A single tryptophan, the largest side chain at the site, sits in a loop beside a set of strands rich in leucine, valine and phenylalanine. This surface belongs to the target, an alpha-glucosidase C-terminal domain-containing protein from Microbacterium, and the sequence used here may represent just one domain of it. The binder is a nanobody (VHH) of 125 residues.

Target sequence: MDVGAPAVFAFRRTLGAQRLLVIANLSSSAVTPHLPEAERDYWRDERPILNNVVGEDRADAALSPWEAKVYAR

Starting nanobody: QVQLVESGGGSVQAGGSLRLSCAASGKDIYIFFVGWFRQAPGKEREGVAALSDDGSSTYYADSVKGRFTVSLDNAKNTVYLQMNSLKPEDTALYYCAALINPSAPSLGRDFRRYWGQGTQVTVSA

Modelled complex:
Amino acid sequence: MDVGAPAVFAFRRTLGAQRLLVIANLSSSAVTPHLPEAERDYWRDERPILNNVVGEDRADAALSPWEAKVYAR
Amino acid sequence: QVQLVESGGGSVQAGGSLRLSCAASGKDIYIFFVGWFRQAPGKEREGVAALSDDGSSTYYADSVKGRFTVSLDNAKNTVYLQMNSLKPEDTALYYCAALINPSAPSLGRDFRRYWGQGTQVTVSA
Repeated sequence: MDVGAPAVFAFRRTLGAQRLLVIANLSSSAVTPHLPEAERDYWRDERPILNNVVGEDRADAALSPWEAKVYAR
Repeated sequence: QVQLVESGGGSVQAGGSLRLSCAASGKDIYIFFVGWFRQAPGKEREGVAALSDDGSSTYYADSVKGRFTVSLDNAKNTVYLQMNSLKPEDTALYYCAALINPSAPSLGRDFRRYWGQGTQVTVSA
């Protein structure tokens, strides 16, 4: 998935009945992912089921250094 | 218990190549992705490359794009980083890291980030 940000790695997976979005900031700087509009809409109301640091719930919010999140729907 | 073990580091002259390996072990785990990171003395750790669990999605830092290739051997649960056209500025301690559910296949919400101990890469001018 192209998110328009140089250090953000994002992709979808299916795990059982769930669809997952994995998104990670692979840098030491805060980075804002630029999710495609369809992805932003799809995940708009979801909260992460996993994160490694306290951060914003929105999938398109800025990611702290090394922040990784997993969303499920 | 989940473990990540890196290997393949060493010394090489500029322009040379090395291949790093990161082997993930553990029973009944699910790996979301594996990434390679590096830290040079006096610098912050940076992400180098990452690969999704099925190998279909990859990431490369701009500083290594076109020179490094990440790949996966599903049979061995091992991720590789092929490093070509190495430069002195690639000198660093290289780590693999993974985002893993240690309780698969329960579909539990216990996803964690794991790090290896690191392997040194030194590139001489």

All structures and effects described here are predictions from a structural model, and none has been verified by experiment. Residues are numbered sequentially along each chain, without an antibody numbering scheme. Each variant is built on and compared with the baseline, the best design up to that point. The initial baseline is the starting nanobody, which the model cannot place on the target with confidence.

For binding to the target, F32V in CDR1 is predicted to be neutral. The mutation replaces an aromatic ring with a small, branched hydrophobic side chain. Neither form has a reliable pose, so no contacts can be compared, and the binder keeps Phe32.

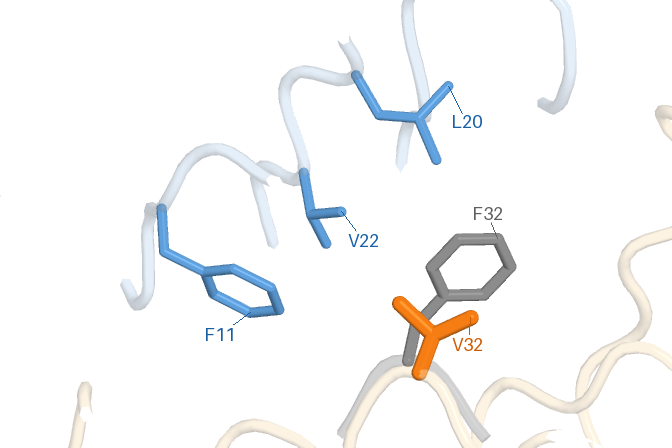
F32V is shown near target Phe11, Leu20 and Val22, with the old side chain in gray, the new one in orange and target residues in blue. These views use one predicted model apiece and draw its polar contacts as dashes; only those that persist from model to model count as bonds in the text.

In comparison to the baseline, the binder carrying A50S in CDR2 shows a predicted loss of affinity. Serine adds a hydroxyl to the alanine methyl, which can be costly in a nonpolar environment. The pose remains uncertain, however, so that explanation cannot be checked. Ala50 is retained.

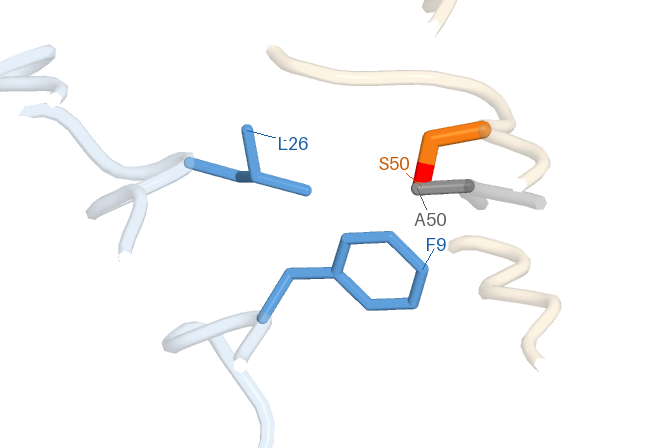
A50S is shown with target Phe9 and Leu26.

If S56G is made in CDR2, the binder is expected to bind about equally well. Glycine removes a small polar side chain and allows the backbone more freedom, but the placement on the target is no clearer. The mutation is not carried forward.

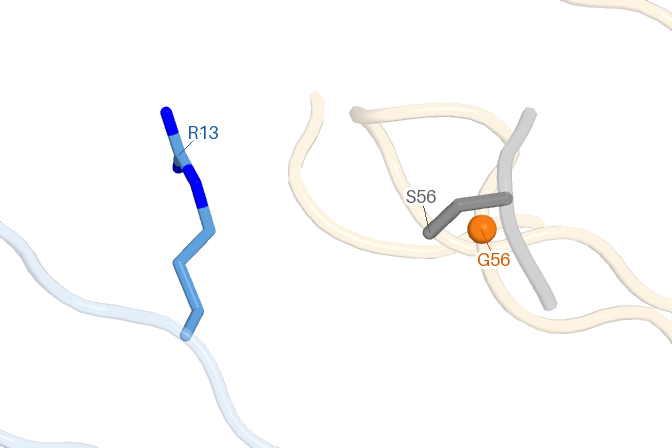
S56G is shown with target Arg13.

D54G, also in CDR2, is predicted to be detrimental to binding. It removes a negative charge and may loosen the loop. With the complex unresolved before and after, the two effects cannot be separated, and Asp54 stays.

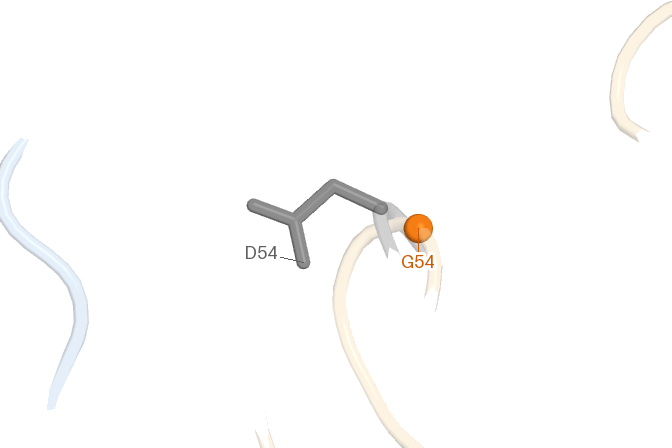
D54G is shown with the old binder laid onto the new pose and no target residue close enough to be drawn.

The variant carrying D54Y has lower predicted affinity than the baseline. Here a large aromatic side chain replaces the short carboxylate. The model again settles on no dependable binding mode, so no particular contact accounts for the loss, and the variant is dropped.

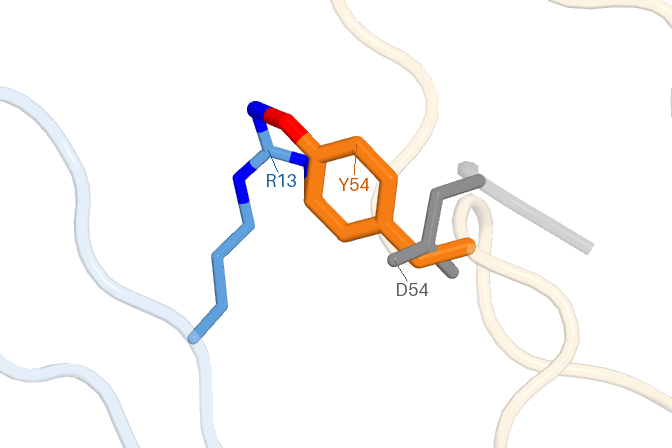
D54Y is shown with target Arg13.

With F32A in CDR1, the binder is expected to bind about as well as before. Alanine trims the side chain further than valine does. Since neither variant has a trustworthy pose, the results say little about what this position would contribute to a well-formed interface. The baseline is unchanged.

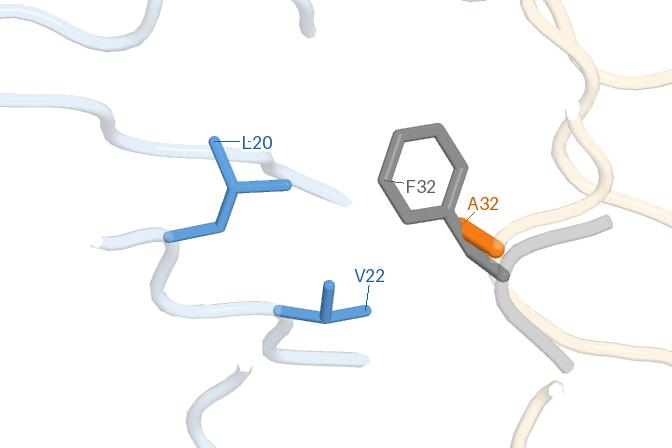
F32A is shown with target Leu20 and Val22.

The effect of D54Q in CDR2 on predicted binding is detrimental. Glutamine is polar, but it is uncharged and longer than aspartate. The pose is still undefined, so contacts offer no explanation for why glycine, tyrosine and glutamine all fall short. Asp54 is kept.

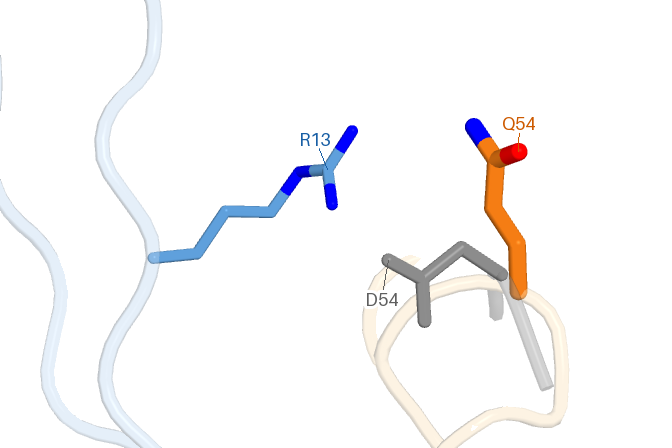
D54Q is shown with target Arg13.

Relative to the baseline, the binder carrying F111I in CDR3 shows a large predicted gain in affinity. The model now places the nanobody with confidence, and binder Ile111 rests against target Trp66. Isoleucine preserves the hydrophobic character of the position in a smaller, branched shape, which may let CDR3 settle where the phenyl ring does not fit. The earlier pose is too uncertain to confirm such a clash. This variant becomes the baseline.

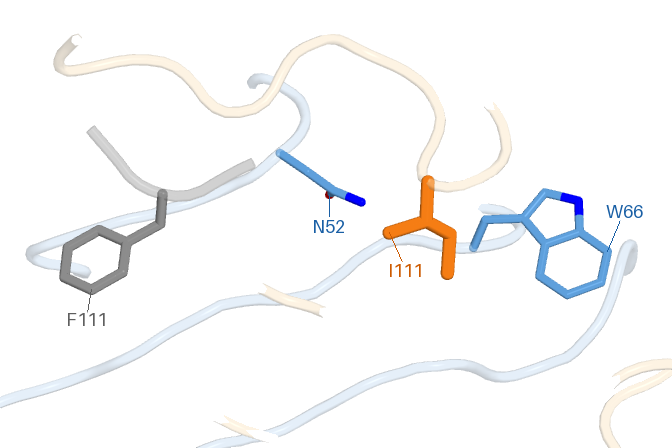
F111I is shown with target Asn52 and Trp66, with the old binder laid onto the new pose.

If R113F is then made in CDR3, the binder is predicted to bind far better. Binder Arg113 has no persistent contact with the target, whereas Phe113 lies against target Leu26 and Trp66. An aromatic ring suits these nonpolar loop residues better than a flexible, charged side chain that is costly to bury. Binder Ile111 also gains contacts with target Leu50, Asn51 and Asn52, suggesting that the benefit extends to how the whole loop is seated. R113F joins F111I in the baseline.

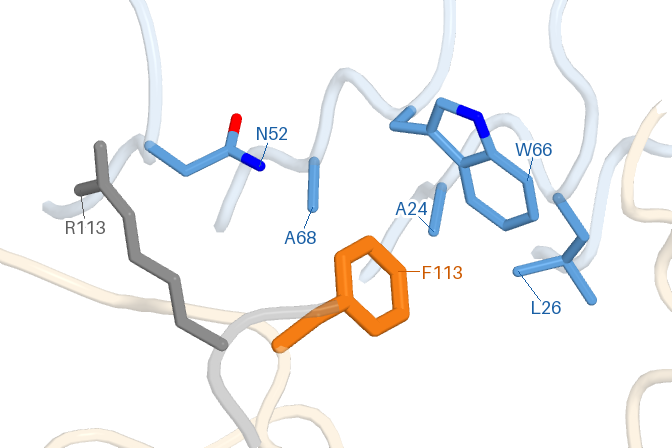
R113F is shown with target Ala24, Leu26, Asn52, Trp66 and Ala68, with the old binder laid onto the new pose.

For binding to the target, S52F in CDR2 is predicted to be strongly detrimental. Binder Ser52 sits against target Phe11 in the baseline, and with phenylalanine in its place the model loses the defined pose. An aromatic neighbour might seem to invite another ring, but the likely reading is that this space accommodates only a small side chain. Ser52 is retained.

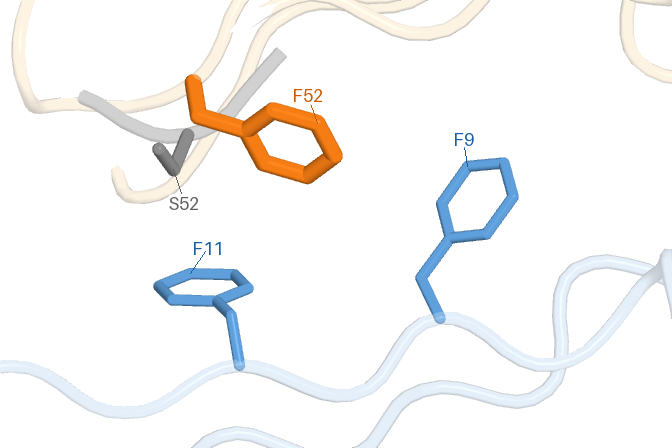
S52F is shown with target Phe9 and Phe11.

Compared with the baseline, the variant combining I100V, L107F and R112D in CDR3 shows a predicted gain in affinity. None of the three original residues touches the target consistently, and the same is true of the new Val100. Binder Phe107, however, reaches target Leu15 and Leu50, while binder Asp112 lies against target Asn52 and forms a hydrogen bond with it. Binder Ile111 gives up its own contact with that asparagine.

Both new interactions are chemically reasonable: the larger ring can cover exposed leucines, and a carboxylate can accept a hydrogen bond from an amide. Because the mutations arrive together, the gain cannot be assigned to any one of them. All three are carried forward.

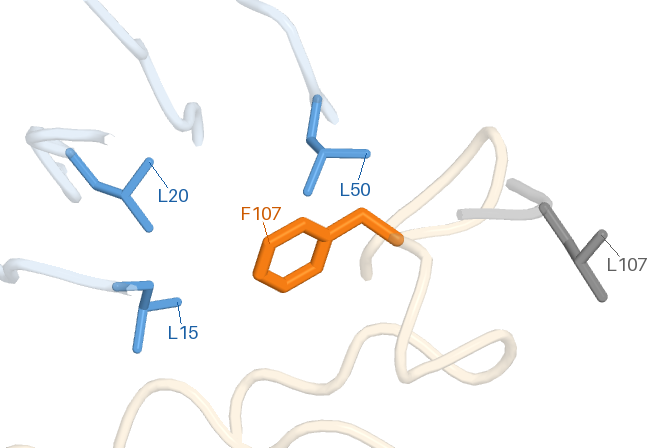
L107F is shown with target Leu15, Leu20 and Leu50, with the old binder laid onto the new pose.

If L51K and D54I in CDR2 are made together with L99T in CDR3, the binder is expected to bind far worse. In the baseline, binder Leu51 only grazes target Phe9, Asp54 lies along target Arg13 and forms a salt bridge with it, and Leu99 contacts target Ala68. The variant has no reliable pose. It puts a charge in place of one leucine, makes another smaller and more polar, and removes the carboxylate facing the arginine. Any of these could contribute, and the set is discarded.

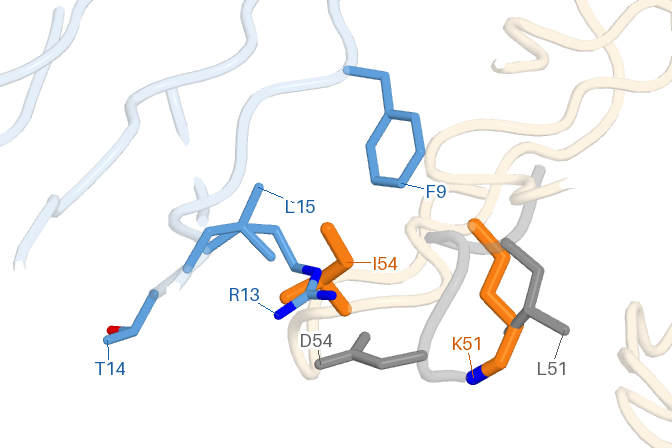
D54I and L51K are shown with target Phe9, Arg13, Thr14 and Leu15, with the variant laid onto the earlier design's pose.

F33D in CDR1 is predicted to be highly detrimental to binding. Binder Phe33 occupies a hydrophobic patch formed by target Phe9, Phe11, Val22, Ala24 and Leu26, of which Asp33 merely brushes Val22. Contacts elsewhere also disappear: binder Tyr30 leaves target Leu15, Tyr59 leaves Val8, and Ile111 leaves Ala68. A short, charged side chain probably fails both to fill the patch and to compensate for the water it loses there. The spread of the losses suggests that the ring helps anchor the wider interface. Phe33 stays.

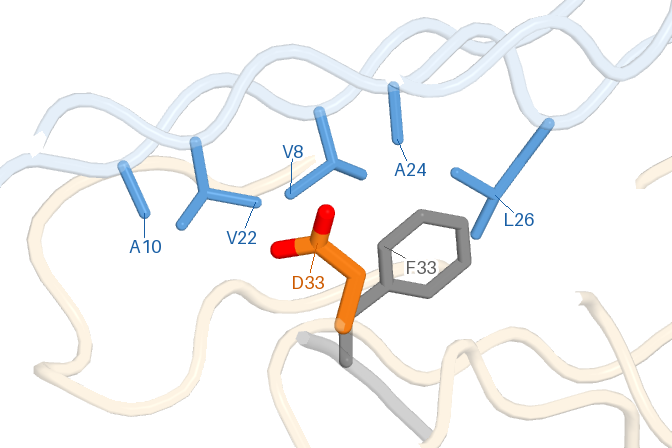
F33D is shown with target Val8, Ala10, Val22, Ala24 and Leu26, with the old binder laid onto the new pose.

The binder carrying Y30K in CDR1 shows essentially no change in predicted affinity from the baseline. Binder Tyr30 hydrogen-bonds to target Arg13 and touches Leu15. Lys30 keeps neither interaction and brings a positive charge close to the arginine. These changes look unfavorable, so the contacts do not explain the result, although a flexible lysine may be able to keep its charge solvated. The baseline retains Tyr30.

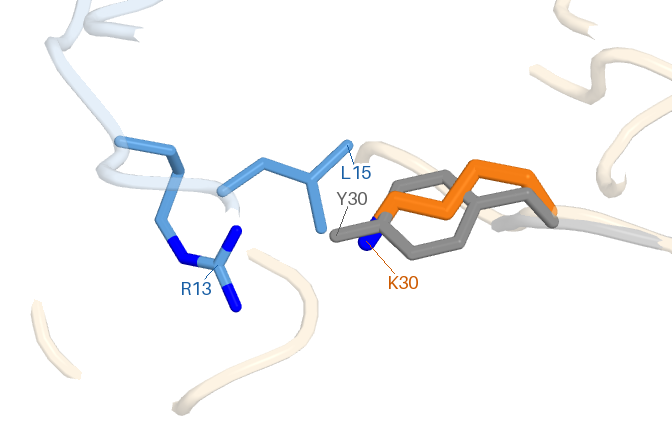
Y30K is shown with target Arg13 and Leu15.

When F33D in CDR1 is combined with D54E and Y59V in CDR2, the binder is expected to bind far worse. The model can no longer place it with confidence. Besides removing the Phe33 ring from its patch, the variant lengthens the acidic side chain facing target Arg13. It also removes binder Tyr59, which hydrogen-bonds to the backbone of target Ala7 and lies across Ala7, Val8, Phe9 and Leu26. F33D alone already causes a large predicted loss, so the separate effects of D54E and Y59V remain unknown. None of these mutations is kept.

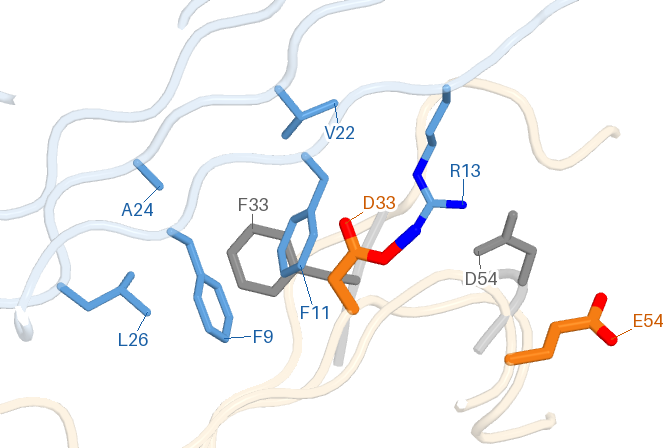
F33D and D54E are shown with target Phe9, Phe11, Arg13, Val22, Ala24 and Leu26.

For predicted binding, F33W in CDR1 is neutral. Binder Trp33 covers target Phe9, Phe11, Ala24 and Leu26 as phenylalanine does, but misses Val22, and binder Phe107 loses its contact with target Leu50. Taken with F33D, this suggests that the patch needs a large nonpolar surface and accepts either ring, with no advantage from the extra bulk. Phe33 remains in the baseline.

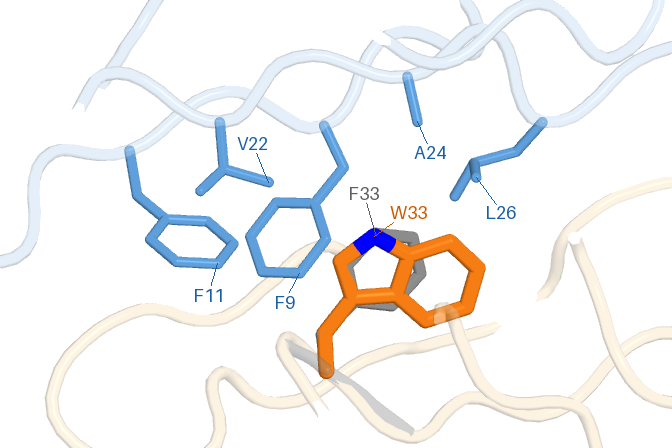
F33W is shown with target Phe9, Phe11, Val22, Ala24 and Leu26.

Against the baseline, the binder carrying D54W in CDR2 shows a predicted loss of affinity. Binder Trp54 still touches target Arg13, but the salt bridge is gone. Binder Tyr30 also loses target Leu15, and Phe107 loses Leu50. The missing charge could be responsible, as could a bulky ring that disturbs the neighbouring loops, and this variant cannot distinguish between them. It is not carried forward.

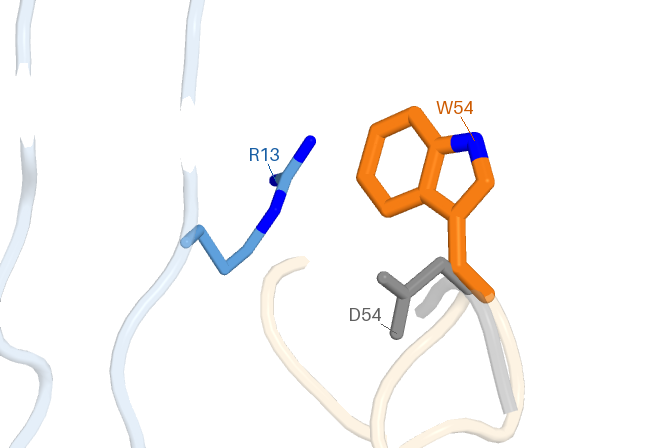
D54W is shown with target Arg13.

If F113G is made in CDR3, the binder is predicted to bind far worse. Gly113 has no lasting contact with the target, so the packing of Phe113 against target Leu26 and Trp66 is lost. The pose shifts, separating binder Phe32 from target Leu50 and binder Phe107 from both Leu15 and Leu50. Since arginine and glycine both fare much worse than phenylalanine, the nonpolar ring itself appears to hold this part of the interface in place. Phe113 is retained.

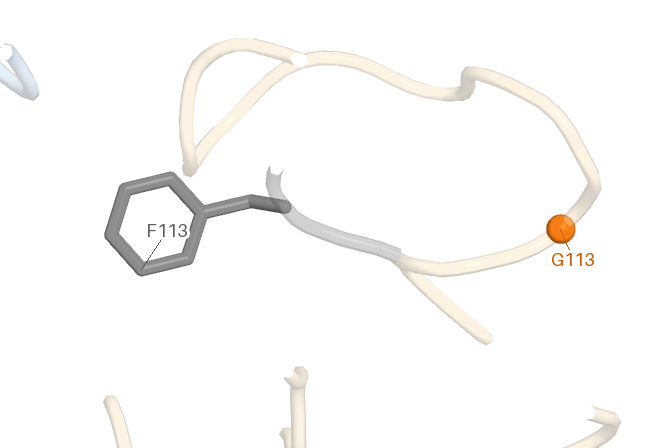
F113G is shown with the old binder laid onto the new pose and no target residue near enough to be drawn.

D54N in CDR2 is predicted to be neutral for binding. Binder Asn54 stays against target Arg13 without forming a salt bridge, so the charge at this position appears dispensable, perhaps because binder Asp53 also pairs with that arginine in the baseline. Asparagine closely matches aspartate in size and shape, unlike tryptophan or the glycine, tyrosine and glutamine tested on the starting nanobody. A short polar side chain therefore seems to be what matters, possibly by supporting the loop conformation. The baseline keeps Asp54.

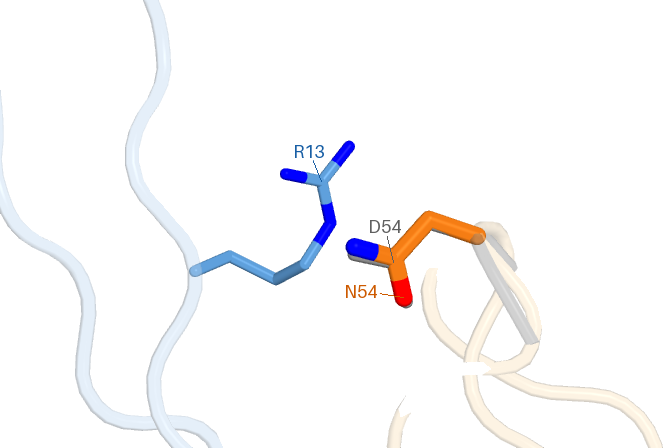
D54N is shown with target Arg13.

The best design overall carries I100V, L107F, F111I, R112D and F113 in place of Arg113 (R113F), all in CDR3. It is predicted to bind far better than the starting nanobody, and its interface is modelled with confidence.

Final nanobody: QVQLVESGGGSVQAGGSLRLSCAASGKDIYIFFVGWFRQAPGKEREGVAALSDDGSSTYYADSVKGRFTVSLDNAKNTVYLQMNSLKPEDTALYYCAALVNPSAPSFGRDIDFYWGQGTQVTVSA

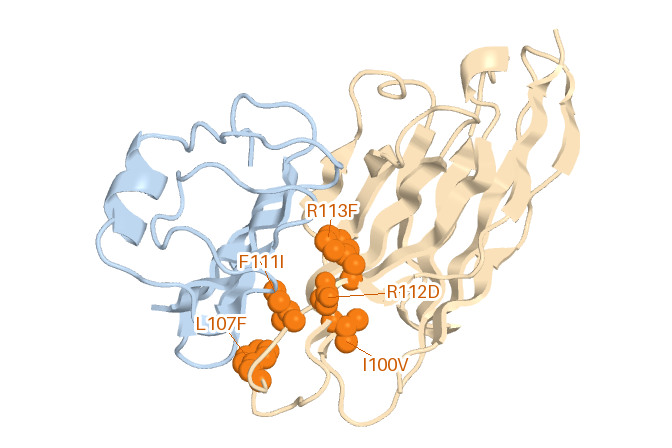
The whole final complex is shown with the target in pale blue, the binder in pale orange and the side chains that differ from the start as orange spheres.

The predictions favor a largely hydrophobic interface with aromatic anchors at binder positions 33 and 113. Position 33 needs phenylalanine or tryptophan over the target patch around Phe9, Phe11, Ala24 and Leu26. Position 113 favors phenylalanine against target Leu26 and Trp66, where binder framework residues also gather: Phe37, Arg45 and Trp115 touch Trp66, and Gly47 forms a backbone hydrogen bond with Leu26. Isoleucine is preferred to phenylalanine at position 111, which in the final design contacts target Leu50, Asn51 and Ala68. Binder Phe107 over the target leucines and Asp112 beside target Asn52 are favored as part of a set with Val100. Binder Phe32 and Tyr59 extend the nonpolar coverage, though neither is tested alone in a well-defined complex.

Small residues suit binder positions 50 and 52, which face target Phe9 and Phe11 respectively. Near target Arg13, position 54 favors aspartate or asparagine, while position 30 tolerates lysine as well as tyrosine. The changes that the predictions argue against are an acidic residue at 33, arginine or glycine at 113, a bulky ring at 52, and glycine or the larger glutamine, tyrosine and tryptophan at 54.